# Mutating a nanobody against a VRR-NUC domain

The nanobody covered a surface of helices, short strands and loops on a VRR-NUC domain-containing protein from Hyphomicrobiales, where hydrophobic side chains lay among charged ones. Every binding effect described here is a prediction drawn from modelled structures, not a measurement.

Target sequence: MERTKETDIQRAICDYLALKGYFFWRQNTGGMFREGRYFSLPKYSMRGIPDIILIKGGRFIGIEVKNKTGKLSPHQADFARECVKNGGDYIVAKSIDDVQAAGL

Starting nanobody: QVQLQESGGGLVQPGGSLRLSCSASGSSISTYPLGWYRQALGKQRELVANIDALGLEVYIDSVKGRFTISRDNAKNMVYLQMNSLKPEDTAVYFCNARKLGAPPGAPGIDYWGQGTQVTVSS

Structure prediction before any mutation:
Amino acid sequence: MERTKETDIQRAICDYLALKGYFFWRQNTGGMFREGRYFSLPKYSMRGIPDIILIKGGRFIGIEVKNKTGKLSPHQADFARECVKNGGDYIVAKSIDDVQAAGL
Amino acid sequence: QVQLQESGGGLVQPGGSLRLSCSASGSSISTYPLGWYRQALGKQRELVANIDALGLEVYIDSVKGRFTISRDNAKNMVYLQMNSLKPEDTAVYFCNARKLGAPPGAPGIDYWGQGTQVTVSS
Repeated sequence: MERTKETDIQRAICDYLALKGYFFWRQNTGGMFREGRYFSLPKYSMRGIPDIILIKGGRFIGIEVKNKTGKLSPHQADFARECVKNGGDYIVAKSIDDVQAAGL
Repeated sequence: QVQLQESGGGLVQPGGSLRLSCSASGSSISTYPLGWYRQALGKQRELVANIDALGLEVYIDSVKGRFTISRDNAKNMVYLQMNSLKPEDTAVYFCNARKLGAPPGAPGIDYWGQGTQVTVSS
């Protein structure tokens, strides 16, 4: 196996965050797919929301999880920009090491 | 404690280029998200570009493709290369280093430089 799936990386990061005692949750950011069709998100739903969200020091911290070759989608890039512009924090993590290197 | 000092501002013609530098002293900024902000006369301070500890770059739409943020952790520096400058880029530019999850304005965790003036006029 040449690389770890993003869902495995997400779980590892969440386990680490839980062990450290951070306040966080996993965010479902996709549309609803049911009975062979796709349901769009409700009005005022935000696209590109990070996989993992923390509150620390009164601040929003978004963690987008990617495998080694993964890239931000246009919606994720837009979210990252708006997040930082509005005083939030945003990182792209491919491992627990990345989360630690960002100071968590 | 981190102290930030910007340099490289000045007067430039439209279409010109400037490179802003921000020197950090006191402590390493290697784990900090680093940013450039600007404030035009009579306007609120706005984000220009940000680079996190892992190298993710974020730009506002009006500067994307023209400006490049970079960091040199070994020298404790952050830079803003500004190309194809326009009169609307005229502002005081500020360097920022903020520890991940730092409360707004918190002493010792949210650092700002004094700013450097960039003026773009013919």

Residues are numbered sequentially along each chain, without antibody conventions. All mutations were in the binder, and partner residues are marked as the target's. Each variant was compared with its parent, the best design so far, and carried forward only if it surpassed it.

## 1. CDR2 positions 52 and 56

The first variant combined Asp52 to Met with Leu56 to Val. Asp52 had grazed target residues 90–92, while Leu56 packed against the target's Leu72, Tyr90 and Val92. Predicted affinity decreased sharply, and no reliable pose emerged. Valine may be too short for this hydrophobic patch, though methionine could also be responsible.

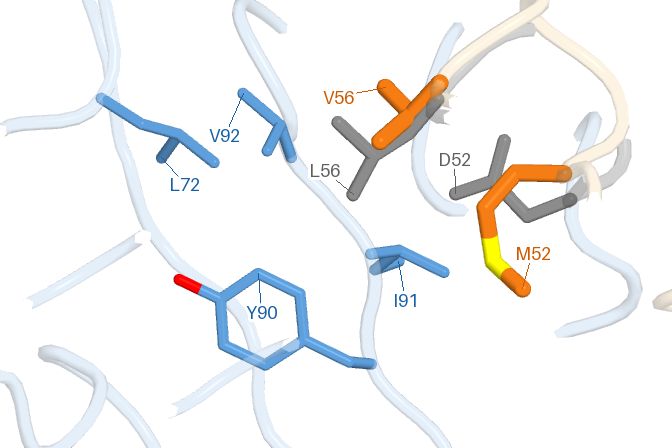
Asp52 to Met and Leu56 to Val, overlaid on the parent's pose near target Leu72, Tyr90, Ile91 and Val92, with old side chains gray, new ones orange and target residues blue. In every panel, a dashed line is a polar contact in that particular model; the discussion ignores those that don't recur across predictions.

## 2. CDR2 position 58

Val58, which rested on the target's helical residues Ala80 and Arg81, was changed to Phe. The modelled interface deteriorated, and the binder's placement became uncertain. An aromatic ring was probably too bulky against the helix.

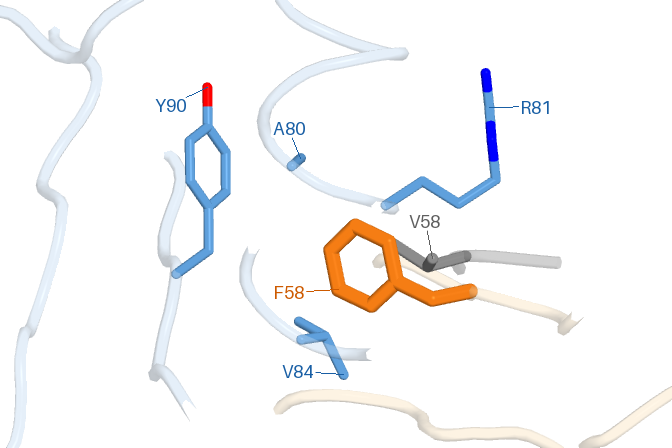
Val58 to Phe beside target Ala80, Arg81, Val84 and Tyr90.

## 3. CDR3 position 98

Arg98 to Tyr replaced a residue that formed a salt bridge with target Asp89, hydrogen-bonded to the target's Gly88 backbone and lay against target Arg59 despite their like charges. The mutation was predicted to destabilize the complex severely, leaving no dependable pose. Losing the charge that paired with target Asp89 is a likely cause.

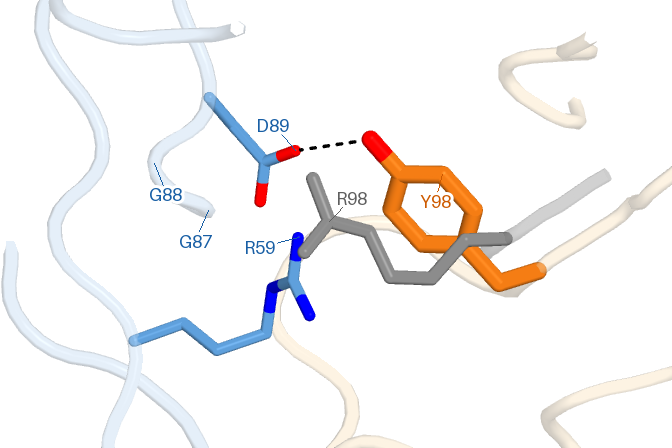
Arg98 to Tyr near target Arg59, Gly87, Gly88 and Asp89.

## 4. CDR2 position 59 and CDR3 position 101

Tyr59 to Trp accompanied Gly101 to Ile. Tyr59 had brushed target Arg81, and the Gly101 backbone hydrogen-bonded to target Asp89. By the model, this variant was less likely to bind, and its pose was unresolved. A branched side chain may have crowded the loop, but the two effects were inseparable.

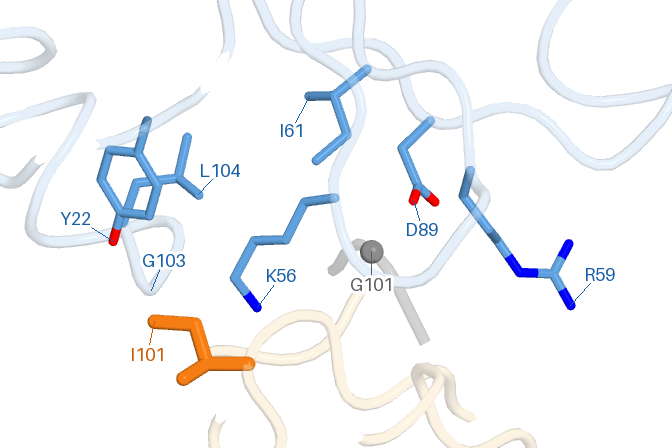
Gly101 to Ile, overlaid on the parent's pose near target Lys56, Arg59 and Asp89.

## 5. CDR3 position 98

Arg98 to Leu altered the partner of target Asp89, Gly88 and Arg59 again. Predicted affinity decreased steeply, with no trustworthy pose. Like tyrosine, leucine is uncharged, suggesting that hydrophobic bulk could not replace arginine's polar interactions.

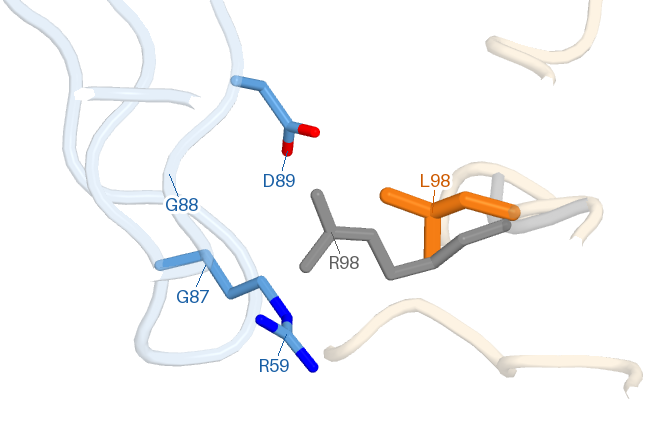
Arg98 to Leu, overlaid on the parent's pose near target Arg59, Gly88 and Asp89.

## 6. CDR3 position 103

Pro103, which lay against target Gly57, was changed to Ser. The modelled interface improved, making this variant the parent. The Ser103 and Leu100 backbones now hydrogen-bonded to target Lys56, and that of Ala102 to target Lys20, while backbone bonds to target Asp89 and Arg59 disappeared. Removing proline's rigid ring probably let the loop resettle.

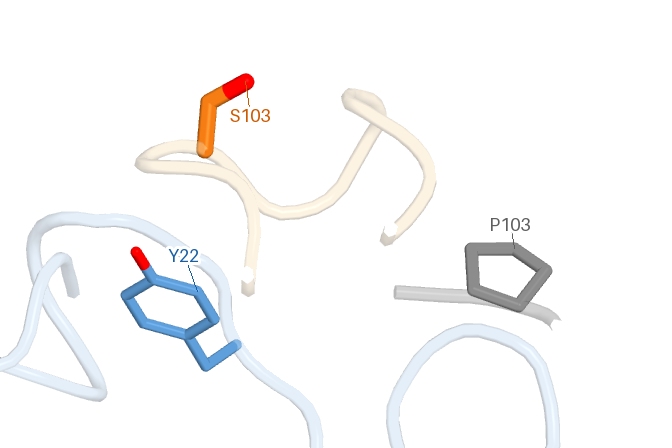
Pro103 to Ser near target Tyr22, with the old binder overlaid on the new pose.

## 7. CDR1 position 31 and CDR2 position 52

Thr31 to Ser was paired with Asp52 to Leu. Thr31 had packed against target Ala101, and Asp52 skimmed target Tyr90. The pair was predicted to diminish binding. Ser31 added a hydrogen bond to the target's Ala101 backbone, and Leu52 met target Tyr90, but Leu56 left that ring. The new leucine may have displaced useful packing.

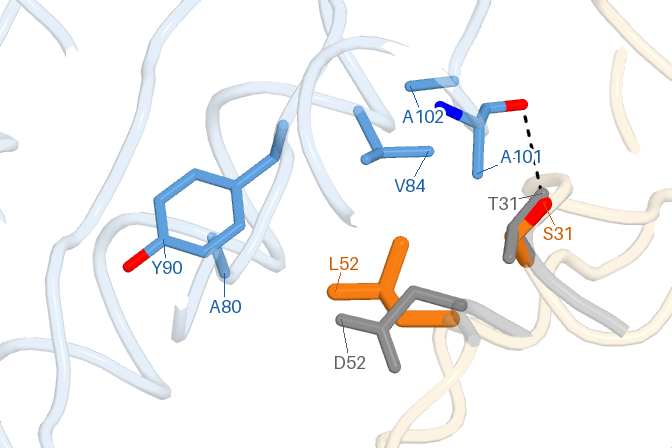
Thr31 to Ser and Asp52 to Leu near target Tyr90 and Ala101, with the old binder overlaid on the new pose.

## 8. CDR2 position 54 and CDR3 position 106

Leu54 to Arg came with Ala106 to Ser. Leu54 had leaned on target Asp98, and the Ala106 backbone bonded to target Lys56. The modelled interface deteriorated markedly, and the binder could not be placed reliably. Arginine might suit a nearby aspartate, but lost hydrophobic packing or a disturbed CDR3 may have dominated.

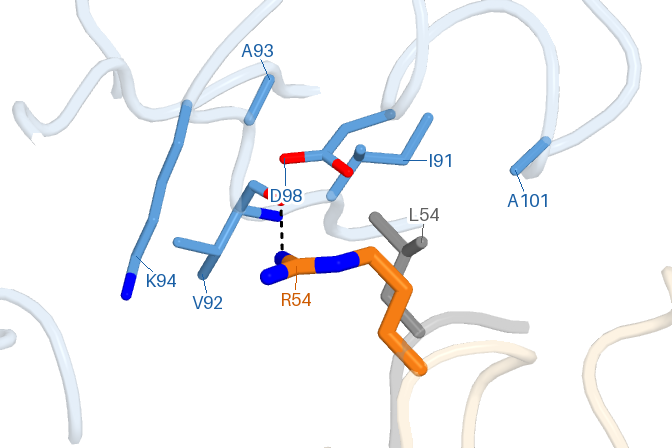
Leu54 to Arg near target Val92, Lys94 and Asp98.

## 9. CDR2 position 58 and CDR3 position 99

This variant carried Val58 to Ile and Lys99 to Phe. Val58 had contacted target Arg81, while Lys99 only grazed target Arg59. Predicted affinity increased, and both mutations entered the parent. Ile58 spanned the target's Ala80, Arg81 and Val84, whereas Phe99 remained peripheral. Fuller helix packing and one less positive charge near target Arg59 are both plausible explanations.

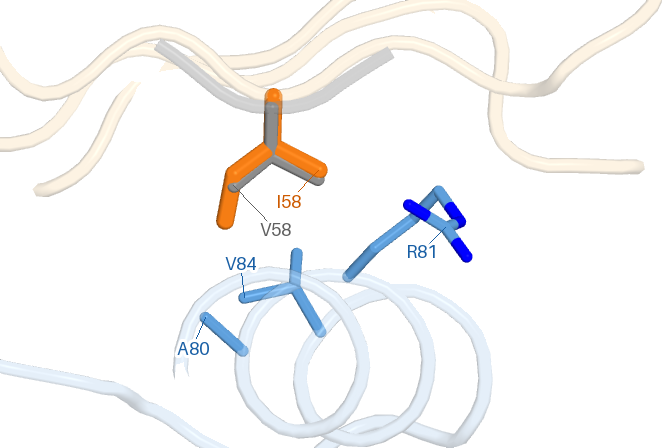
Val58 to Ile beside target Ala80, Arg81 and Val84.

## 10. CDR2 position 52 and CDR3 position 98

Asp52 to Glu was combined with Arg98 to Pro. Asp52 had lightly touched target Tyr90 and Ile91, while Arg98 bound target Asp89 and the target's Gly87 and Gly88 backbones. The variant was far less likely to bind, by the model, and lacked a credible pose. This fitted the earlier arginine replacements, although Glu52 may have contributed.

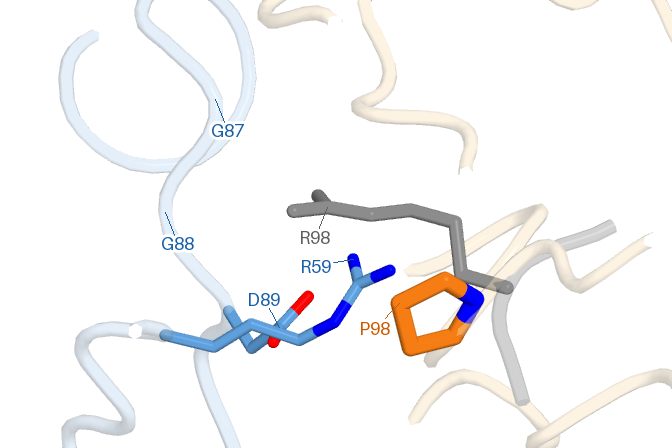
Arg98 to Pro near target Arg59, Gly87, Gly88 and Asp89.

## 11. CDR3 positions 99 and 110

Phe99 to Trp joined Asp110 to Glu. Phe99 had brushed target Arg59, with which Asp110 formed a salt bridge. Predicted affinity was essentially unchanged, so the parent stayed. The salt bridge disappeared, but Leu56 and Leu100 gained packing on the target's Leu72 and Ile61, respectively, perhaps compensating.

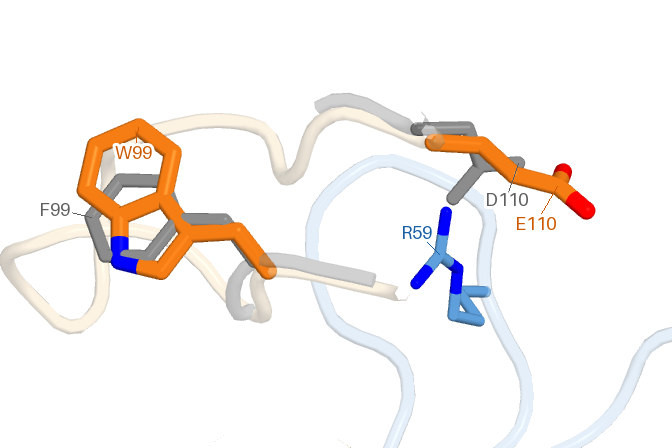
Phe99 to Trp and Asp110 to Glu near target Arg59.

## 12. CDR3 positions 103 and 110

Ser103 to Gly and Asp110 to Ser changed a backbone partner of target Lys56 and the salt-bridge partner of target Arg59. Together they were predicted to destabilize the complex. Gly103 kept the backbone bond, but Ser110 offered target Arg59 only a hydrogen bond. Lost charge or a looser loop could explain the decline.

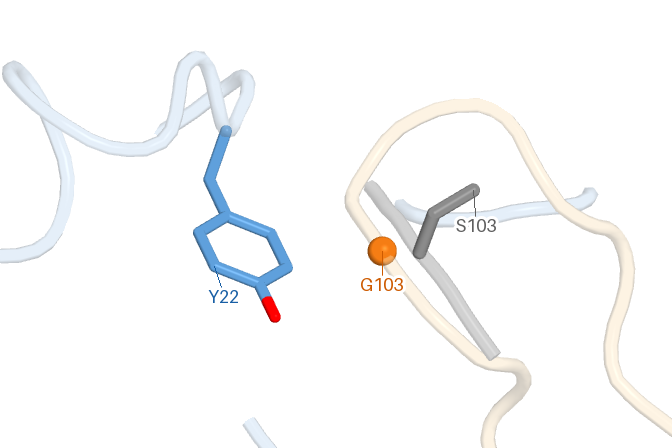
Ser103 to Gly near target Tyr22.

## 13. CDR2 position 50 and CDR3 position 110

Asn50 to Thr was tested with Asp110 to Asn. The old residues had contacted the target's Val84 and Arg59, respectively. The modelled interface deteriorated. Thr50 preserved its contact, while neutral Asn110 lost the salt bridge, hinting again that negative charge mattered here.

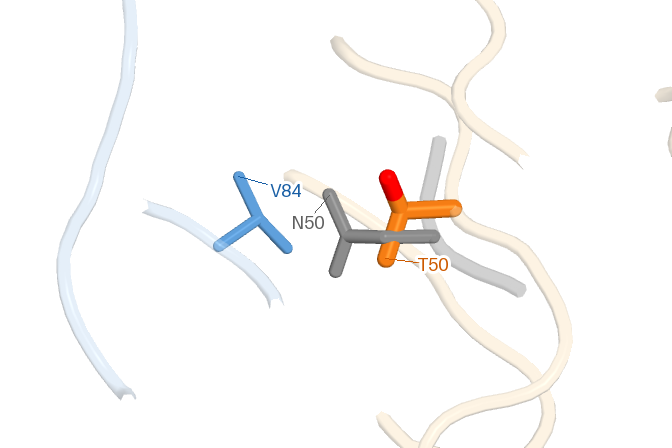
Asn50 to Thr beside target Val84.

## 14. CDR1 position 31 and CDR3 position 103

Thr31 to Leu accompanied Ser103 to Glu. Thr31 had skirted target residues 101–103, and the Ser103 backbone bonded to target Lys56. Predicted affinity decreased. Leu31 packed against target Ala101 and Glu103 kept the backbone bond, while Pro104 left target Lys20. These small shifts offered no clear explanation.

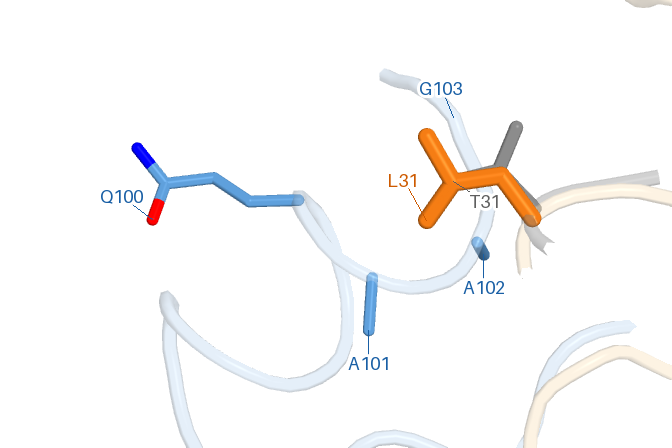
Thr31 to Leu near target Gln100, Ala101, Ala102 and Gly103.

## 15. CDR3 position 109

Ile109, which had no lasting contact with the target, was changed to Ala. This was predicted to diminish binding greatly. Ala109 also stayed clear of the target, and other contacts changed little, so the isoleucine may have braced CDR3 from within.

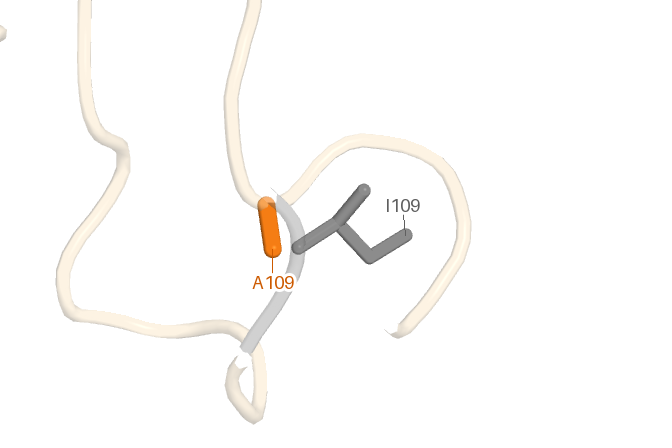
Ile109 to Ala, with no target residue close enough to draw.

## 16. CDR3 position 101

Gly101 to Tyr placed a ring where glycine had lightly touched the target's Lys56 and Gly103. The modelled interface deteriorated severely. Tyr101 made only glancing contacts, including one with target Tyr22, which did not explain the decline. The loop may need glycine's small size or backbone freedom.

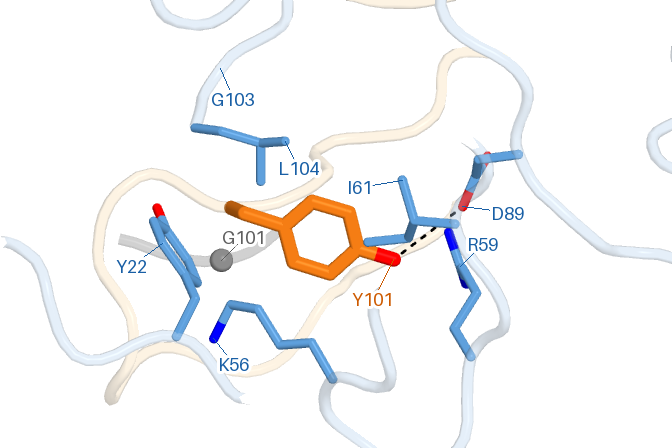
Gly101 to Tyr near target Tyr22, Lys56 and Gly103.

## 17. CDR3 position 99

Phe99, at the fringe of target Arg59, was changed to Val. The model made this variant less likely to bind. Val99 was equally peripheral, and Pro104 lost contact with target Lys20. Since tryptophan had been tolerated alongside Glu110, a large aromatic residue may support the loop's shape.

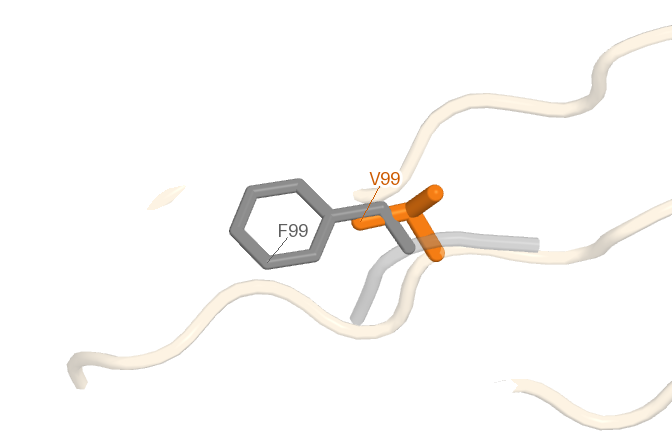
Phe99 to Val, with no target residue close enough to draw.

## 18. CDR1 position 32 and CDR3 position 108

Tyr32 to Ala and Gly108 to Asn replaced two residues without persistent target contacts. The pair was predicted to boost binding and was kept. Ala32 stayed away from the target, while Asn108 hydrogen-bonded to both the backbone and side chain of target Lys56. Leu100 traded its bond to that lysine for packing on target Ile61. The new amide plausibly anchored the loop, though neither mutation was tested alone.

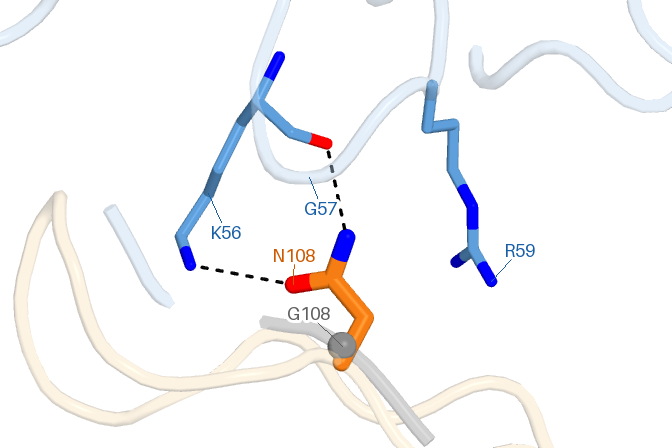
Gly108 to Asn near target Lys56, Gly57 and Arg59.

## The resulting design

Variant 18 was the best overall, with a confidently modelled interface and much higher predicted affinity than the start. It carried Tyr32 to Ala, Val58 to Ile, Lys99 to Phe, Pro103 to Ser and Gly108 to Asn.

Final nanobody: QVQLQESGGGLVQPGGSLRLSCSASGSSISTAPLGWYRQALGKQRELVANIDALGLEIYIDSVKGRFTISRDNAKNMVYLQMNSLKPEDTAVYFCNARFLGASPGAPNIDYWGQGTQVTVSS

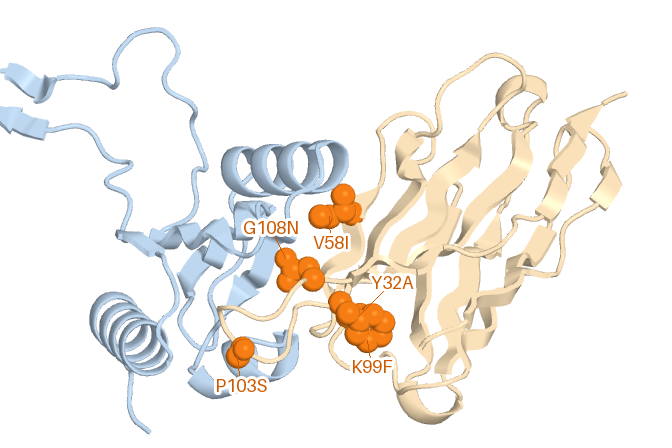
The final complex, with the target pale blue, the binder pale orange and mutated side chains as orange spheres.

## What the predictions favor

The predictions favor aliphatic packing on the target's Ala80–Lys85 stretch of helix and Tyr90, supplied by binder Leu47, Ile58 and Leu56, with Leu100 covering the target's Ile61 and Leu104. They favor complementary charges, above all binder Arg98 against target Asp89, with Asp61 facing target Arg81 and, less certainly, an acidic residue at 110 near target Arg59. Target Lys56 appears to want hydrogen-bond partners, here Asn108 and the backbones of Ser103 and Ala106.

Within CDR3, the models prefer glycine at 101, serine over proline at 103, an aromatic residue at 99 and isoleucine at 109, although 99 and 109 made little or no target contact. They argue against replacing Arg98, placing phenylalanine at 58, adding bulk at 101 or shrinking 99 or 109. Every variant that changed Asp52 also fared worse, but each carried a second mutation.